# A nanobody against a Denitrovibrio PAS domain-containing protein

The surface this nanobody covers on its target, a PAS domain-containing protein from Denitrovibrio, is made mostly of beta strands, with neighbouring loops and a little helix. It offers aromatic and aliphatic side chains, several acidic groups and an accessible stretch of backbone. All structures here are predicted, and every verdict on binding is computed from them rather than measured.

Target sequence: MDDVCGAMVQMDLDGRIISWNQSAENILGFKEEEVLGINGVQNIFVNNVGDEDMLDVAKTGEVYYSFESYVRNSNGEMQPVALVTSPISDEEGTVTGVTILISNILLI

Starting nanobody: QVQLQESGGGLVQAGGSLRLSCAASGSITRFDLMGWYRQAPGKEREFVATILNEEIIFYADSVKGRFTISRDNAKNTVYLQMNSLKPEDTAVYYCAVLRRGIVNSVESVNYWGQGTQVTVSS

The two are predicted to dock like this:
């Protein structure tokens, strides 16, 4: 039961992917070289009904948790996940990006 | 349906320590954030701390360094170790479960406990 965390994605405030670790590749199927520089909000973390924009929440310095989020995987399928969205801040406290921790919640 | 039962509250002198416990039952999972909020007399309920696991823990600035939250998933129990207590920490402490929303938001909480009184005398 080690599927709670490990997948980590970082994006800048424009939604461009700047980091994609091995666990994210294993869970979602994209290799880092396929997604670096691509807009993650438009392509992977697609609009979820009822959710606030994850970048807008991060810009306020707040952390957002969602148990019932969906992300697009490399097969084009909407995959259910748990997400923690945390702001990345510089030394002055200004938000410069977002870290997203992703956990797969497929259980059989 | 989640049920939350707090314990461990009481009266303590300033500088003292207390440990709160909250046992959860019902449809709780390891993907539910568990945490503590508090309400002092005449004030609105405010965030104290929340935990998903050992790597994902959040504290209010006013309690950082003094309070430690921990969680035992086998028992579905969350703990709050409160050290260096001040009279300003006097409040009813509520256990809470959150499944979606801004982590430190009262409005995002899905389930509340009944509360346990903590009173810190000078």
């Amino acid at each position: 039961m080690d599927d709670v965390c490990g997948a980590m994605v970082q994006m800048d405030l424009d939604g461009r992917i700047i980091s994609w670790n091995q666990s994210a590749e294993n869970i979602l199927g994209f290799k880092e070289e396929e997604v670096l520089g691509i807009n993650g909000v438009q392509n992977i973390f697609v609009n979820n009904v009822g959710d606030e924009d994850m970048l807008d929440v991060a810009k306020t310095g707040e952390v957002y948790y969602s148990f019932e989020s969906y992300v697009r995987n490399s097969n084009g399928e909407m995959q259910p996940v748990a997400l923690v969205t945390s702001p990345i801040s510089d030394e002055e406290g200004t938000v410069t990006g977002v870290t997203i921790l992703i956990s797969n919640i497929l259980l059989i | 349906q989640v049920q939350l039962q707090e314990s461990g509250g009481g009266l303590v002198q300033a500088g003292g320590s207390l440990r709160l416990s909250c046992a959860a039952s019902g449809s709780i999972t390891r993907f539910d954030l568990m945490g503590w909020y508090r309400q002092a007399p005449g004030k609105e309920r405010e965030f104290v701390a929340t935990i998903l696991n050992e790597e994902i823990i959040f504290y209010a600035d006013s309690v950082k360094g003094r309070f430690t939250i921990s969680r035992d998933n086998a028992k579905n129990t969350v703990y709050l170790q409160m050290n260096s207590l001040k009279p300003e920490d006097t409040a009813v402490y509520y256990c809470a479960v959150l499944r979606r929303g801004i982590v430190n938001s009262v409005e995002s909480v899905n389930y509340w406990g009944q509360g346990t009184q903590v009173t810190v005398s000078s």

In the starting model, the binder's third recognition loop, CDR3, runs along a target strand. Binder R99, G101 and V103 pair backbone to backbone with target F67, Y65 and V63, respectively. The other loops, CDR1 and CDR2, add mostly nonpolar contacts. Each trial alters the current lead, at first the starting nanobody, and is compared with it.

## Around the target's V63 to F67 strand

What happens with R to A at position 100, in CDR3? The result is a predicted loss. Binder R100 forms a hydrogen bond with target S66, whereas alanine only grazes target Y65 and S66. A methyl group has neither arginine's reach nor its hydrogen-bond donors, which probably accounts for the cost.

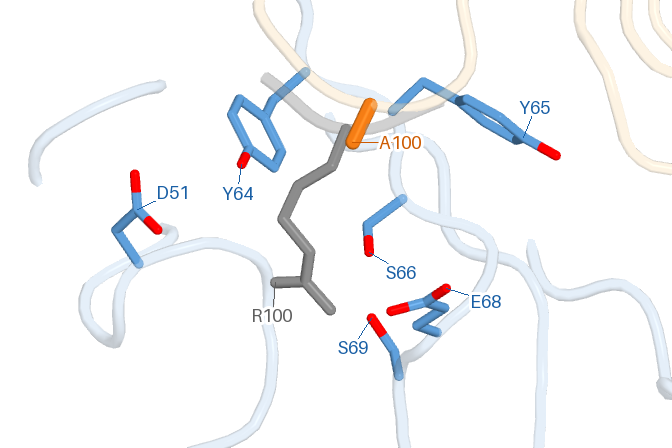
R to A at position 100, with the old side chain gray, the new one orange, and target residues including D51, Y65 and S66 blue. Each close-up shows one of several predicted models, with close polar atoms joined by dashes; only those that persist from model to model count as bonds in the text.

How does L to V at position 33, in CDR1, fare? It brings a large predicted loss. Binder L33 rests against target Y65, and with valine the nanobody has no reliable placement on the target. Valine is still hydrophobic, but it is shorter and branches closer to the backbone, so it may fail to reach the tyrosine.

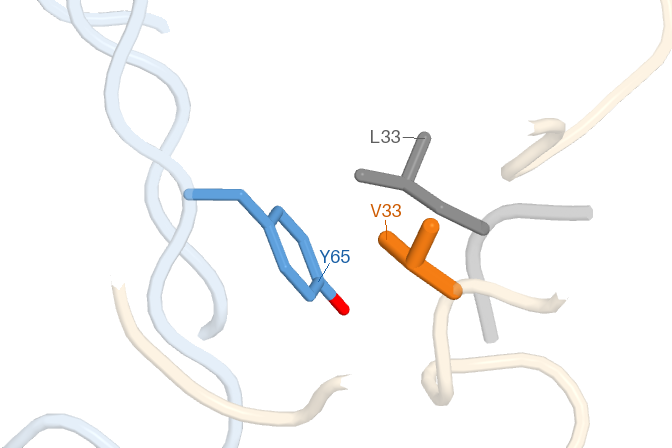
L to V at position 33, beside target Y65.

What does R to G at position 100 do? Predicted binding suffers a loss. Glycine removes the side chain that bonds to target S66, and the modelled complex is too uncertain to show new contacts. As with alanine, the missing polar reach is a likely cause, and glycine may also loosen the loop.

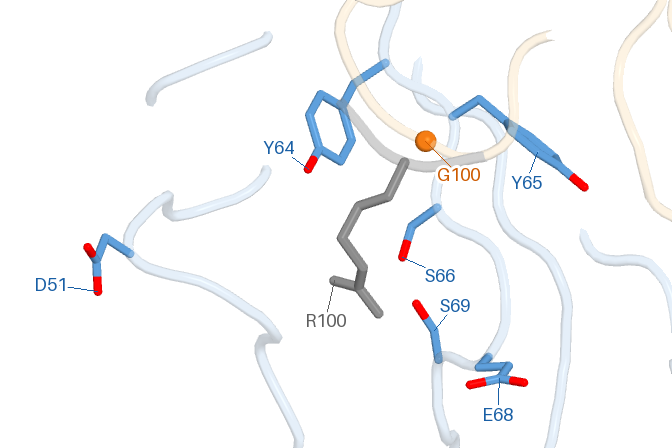
R to G at position 100, near target D51, Y64 and S66.

What follows from G to V at position 101? A large predicted loss follows. Binder G101 pairs with the backbone of target Y65, midway along the paired stretch, while the valine variant cannot be placed with confidence. A branched side chain might crowd the strand or prevent the loop from taking the shape needed for pairing.

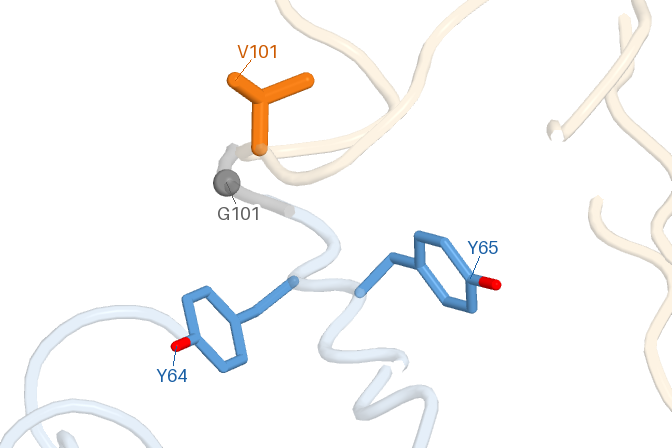
G to V at position 101, next to target Y64 and Y65.

What if R to T at position 99 comes with V to N at position 103? Together they give a large predicted loss. In the current lead, binder R99 bonds to the backbone of target F67, and binder V103 bonds to that of target V63 while lying against V63 and Y65. The variant's arrangement is uncertain. Polar asparagine may suit that nonpolar contact poorly, but either mutation could be responsible.

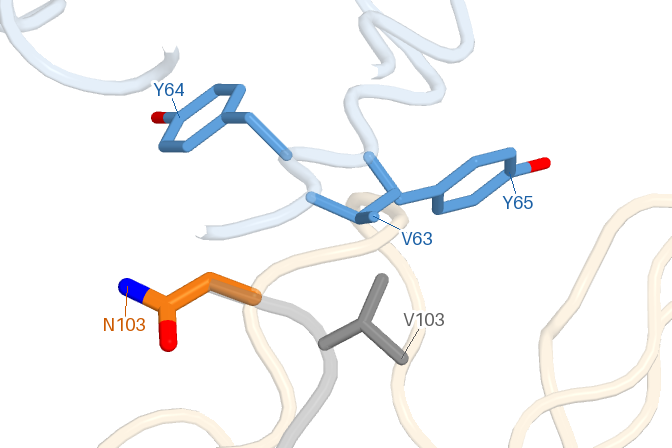
V to N at position 103, with the variant overlaid on the earlier design's pose, near target V63, Y64 and Y65.

How does the interface respond to G to Y at position 101? The predicted loss is large. Glycine's backbone bond to target Y65 gives way to a model with no dependable contacts. Although the target has tyrosines nearby that an aromatic ring could in principle stack against, there may be no room for one here.

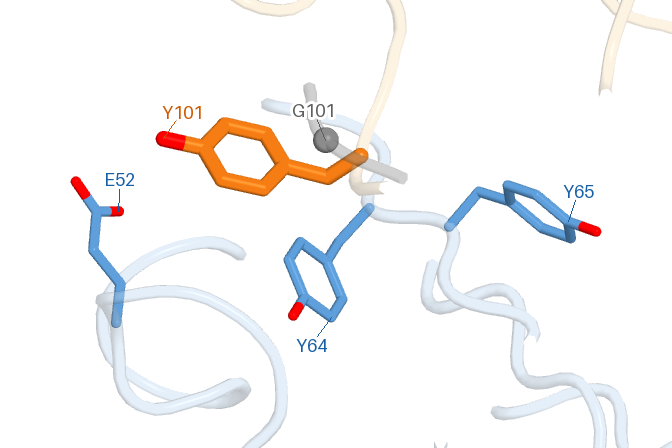
G to Y at position 101, among target E52, Y64 and Y65.

And G to A at position 101? This too is a large predicted loss. Alanine adds only a methyl group, yet the pairing with target Y65 can no longer be modelled reliably. That suggests either a very tight space or backbone angles that only glycine adopts comfortably.

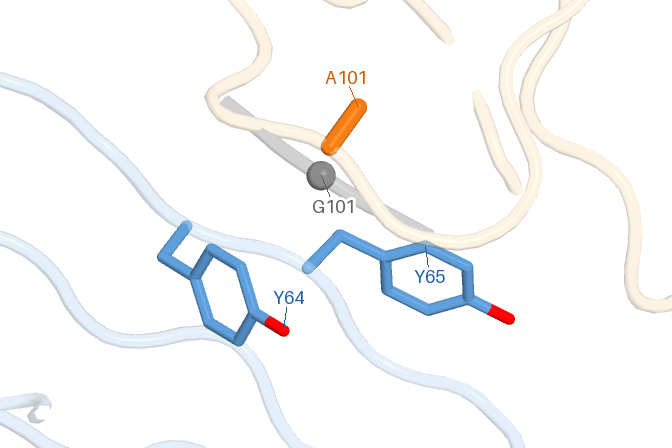
G to A at position 101, beside target Y64 and Y65.

What comes of L to M at position 52, in CDR2, with G to R at position 101? The pair produces a large predicted loss. Both original residues meet target Y65, the leucine through packing and the glycine through its backbone, and the variant has no trustworthy pose. Replacing glycine could explain the whole result, so methionine's effect remains unknown.

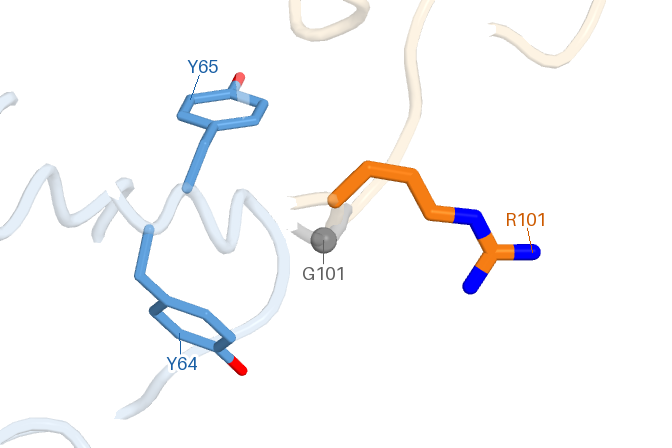
G to R at position 101, with target Y64 and Y65.

How about L to V at position 98 together with R to H at position 100? The prediction is a loss. Binder L98 lies against target Y65 and binder R100 bonds to target S66, but where their replacements sit is unclear. Both new side chains are shorter and may fall short of those partners, although their effects cannot be separated.

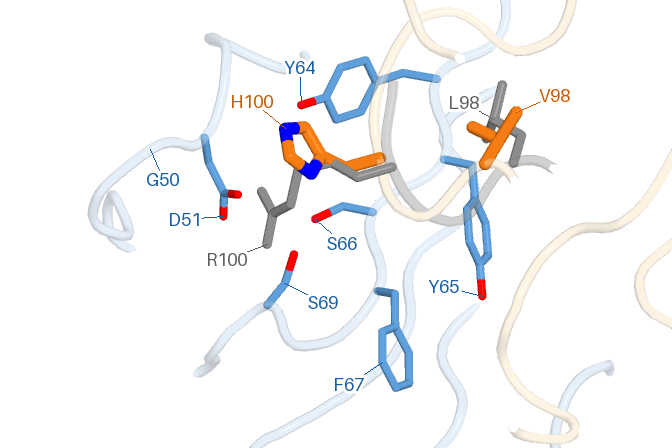
L to V at position 98 and R to H at position 100, near target D51, Y65 and S66.

What is the effect of L to H at position 33 with G to N at position 101? It is a large predicted loss. The mutations put polar side chains at the sites of leucine's packing and glycine's backbone bond with target Y65, and no convincing complex emerges. Each position has been sensitive when changed alone, so both may contribute.

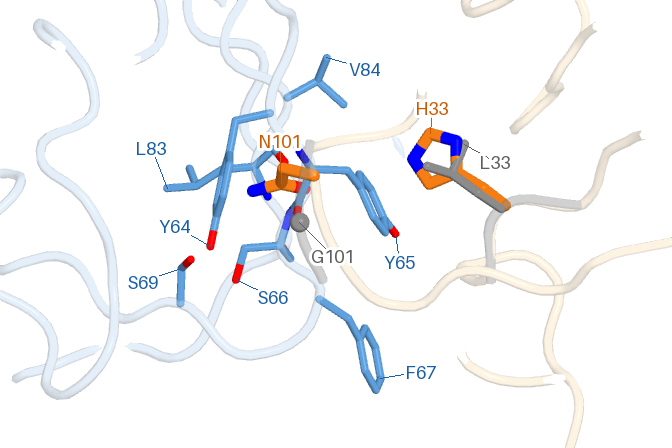
L to H at position 33 and G to N at position 101, overlaid on the earlier design's pose, near target Y64, Y65, F67 and V84.

Where do G to W at position 101 and V to I at position 103 take the design? They take it to a large predicted loss, and the starting nanobody remains the current lead. The original residues pair with target Y65 and V63, whereas the variant's position is unresolved. Isoleucine is a modest change from valine, so bulky tryptophan in glycine's place is the likelier cause, though it is not tested alone.

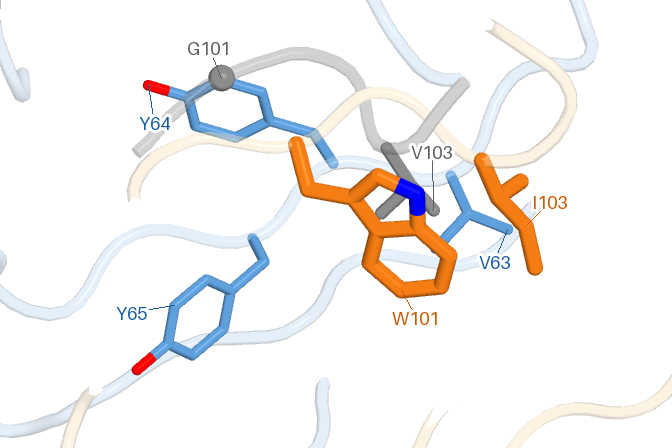
G to W at position 101 and V to I at position 103, along target V63, Y64 and Y65.

## CDR2 and the patch at target V84

What does I to N at position 56 bring? It brings a predicted gain, and N56 is carried forward in the current lead. Binder I56 touches target V84 and L101, while asparagine keeps only the V84 contact. The contacts do not explain the improvement. One possibility is that a partly exposed site suits a polar side chain.

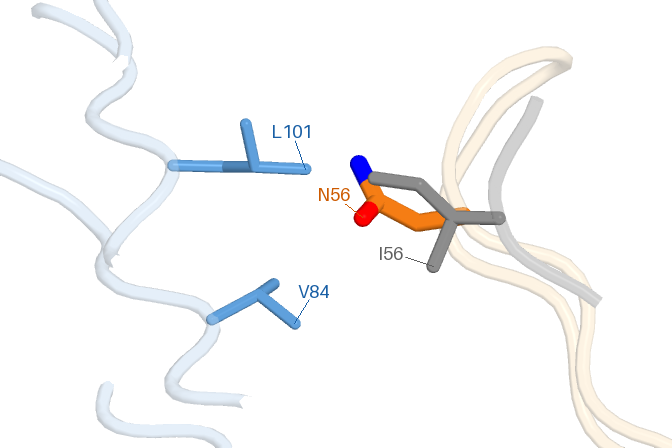
I to N at position 56, near target V84 and L101.

## The acidic loops and target Y65

How does R to T at position 100 fare in this background? It registers a predicted loss. In the current lead's model, binder R100 makes a salt bridge with target D51, leans on Y64, and forms hydrogen bonds with S66 and the backbone of F67. Threonine merely rests against target Y64 and S66. Taken with the other replacements here, this suggests that arginine's length and positive charge both matter.

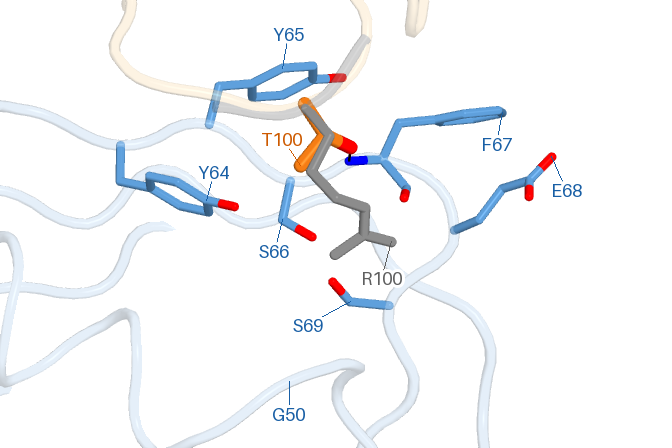
R to T at position 100, near target Y64, S66 and F67.

What happens with N to S at position 104, further along CDR3? There is a predicted gain, so S104 joins N56 in the current lead. Asparagine only brushes target E62, whereas serine forms a hydrogen bond with it, plausibly because its short hydroxyl side chain is better placed.

Other contacts shift and may contribute. Binder F58 gains packing on target V84, and binder R99 comes against target F67 as binder F31 leaves it. Binder R100 loses touch with target Y64 and moves its hydrogen bond from the backbone of target F67 to that of E68.

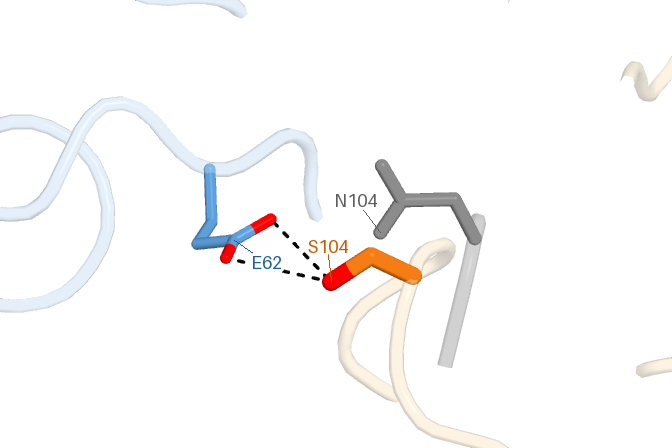
N to S at position 104, beside target E62.

And what of L to T at position 33? A large predicted loss results, and leucine stays. Its packing against target Y65 has no reliable counterpart in the threonine model. Threonine and valine are both short and branched near the backbone, but they differ in polarity, so their shared outcome points to reach and shape.

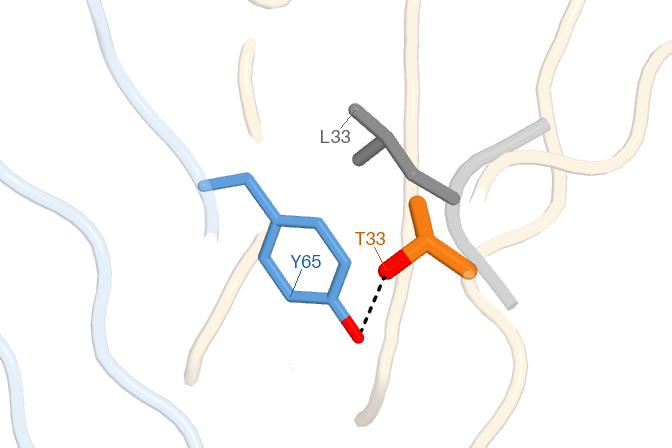
L to T at position 33, next to target Y65.

What do L to M at position 98 and I to R at position 102 do together? They yield a predicted gain, and both enter the current lead. Binder I102 touches target V57 and E62. Arginine keeps those contacts, adds target Y64 and forms salt bridges with target E52 and E62. Methionine, meanwhile, only skims target Y65, where leucine packs.

Elsewhere, binder F31 returns to target F67, binder R99 loses its packing there, and binder R100 recovers its bond to that residue's backbone. A positive charge between acidic groups is an attractive explanation, but this trial cannot divide the credit.

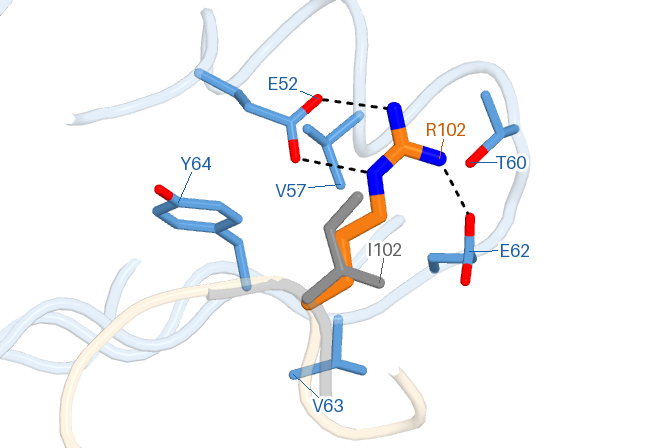
I to R at position 102, among target E52, V57, E62 and Y64.

What happens with M to L at position 98, which restores leucine while keeping binder R102? The outcome is a predicted loss, so methionine is retained. Leucine sits more fully against target Y65, but binder F31 loses its contact with target A82, and binder R100 no longer packs against target D51. Methionine therefore helps in this background, perhaps because its flexible side chain lets its neighbours settle.

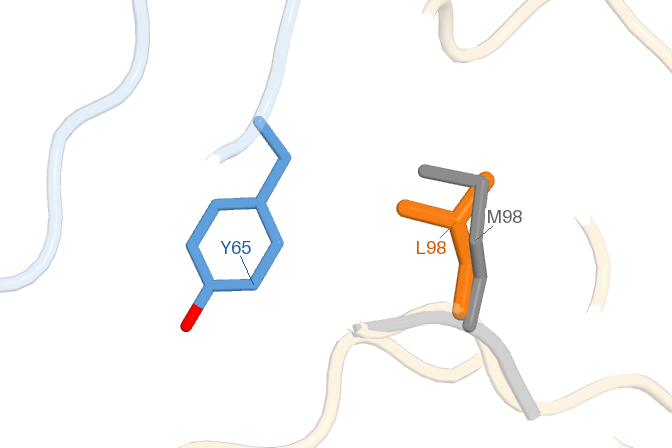
M to L at position 98, beside target Y65.

## The whole interface

The best design overall combines I to N at position 56, L to M at position 98, I to R at position 102 and N to S at position 104. It shows a large predicted gain over the starting nanobody, and its interface is modelled with confidence.

Final nanobody: QVQLQESGGGLVQAGGSLRLSCAASGSITRFDLMGWYRQAPGKEREFVATILNEENIFYADSVKGRFTISRDNAKNTVYLQMNSLKPEDTAVYYCAVMRRGRVSSVESVNYWGQGTQVTVSS

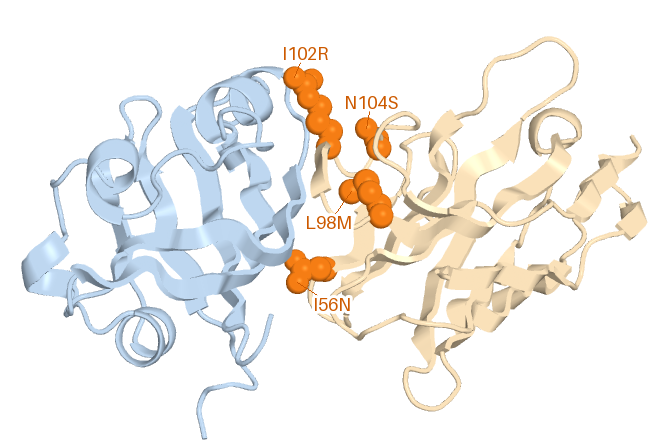
The final complex, with the target pale blue, the binder pale orange and the side chains that differ from the start as orange spheres.

The predictions favor a binder whose CDR3 pairs with the target strand through positions 99, 101 and 103. Position 101 calls for glycine, since even alanine is costly. Binder R99 and V103 are sensible to keep, although neither is changed alone.

Around that pairing, the models favor nonpolar cover for target Y65, especially from leucine at binder position 33. Binder F31, L52 and F58 supply further packing, though their individual importance is untested. More packing is not always better: asparagine is preferred to isoleucine at 56, and methionine to leucine at 98, despite lighter direct contact.

Toward the target's acidic groups, the favored design presents positive charges and hydrogen-bond donors. These are arginine at 100 for target D51 and S66, serine at 104 for target E62, and arginine at 102 for target E52 and E62, the last supported only in combination with binder M98. The predictions argue against any side chain at 101, short branched residues at 33, and shorter replacements for arginine at 100.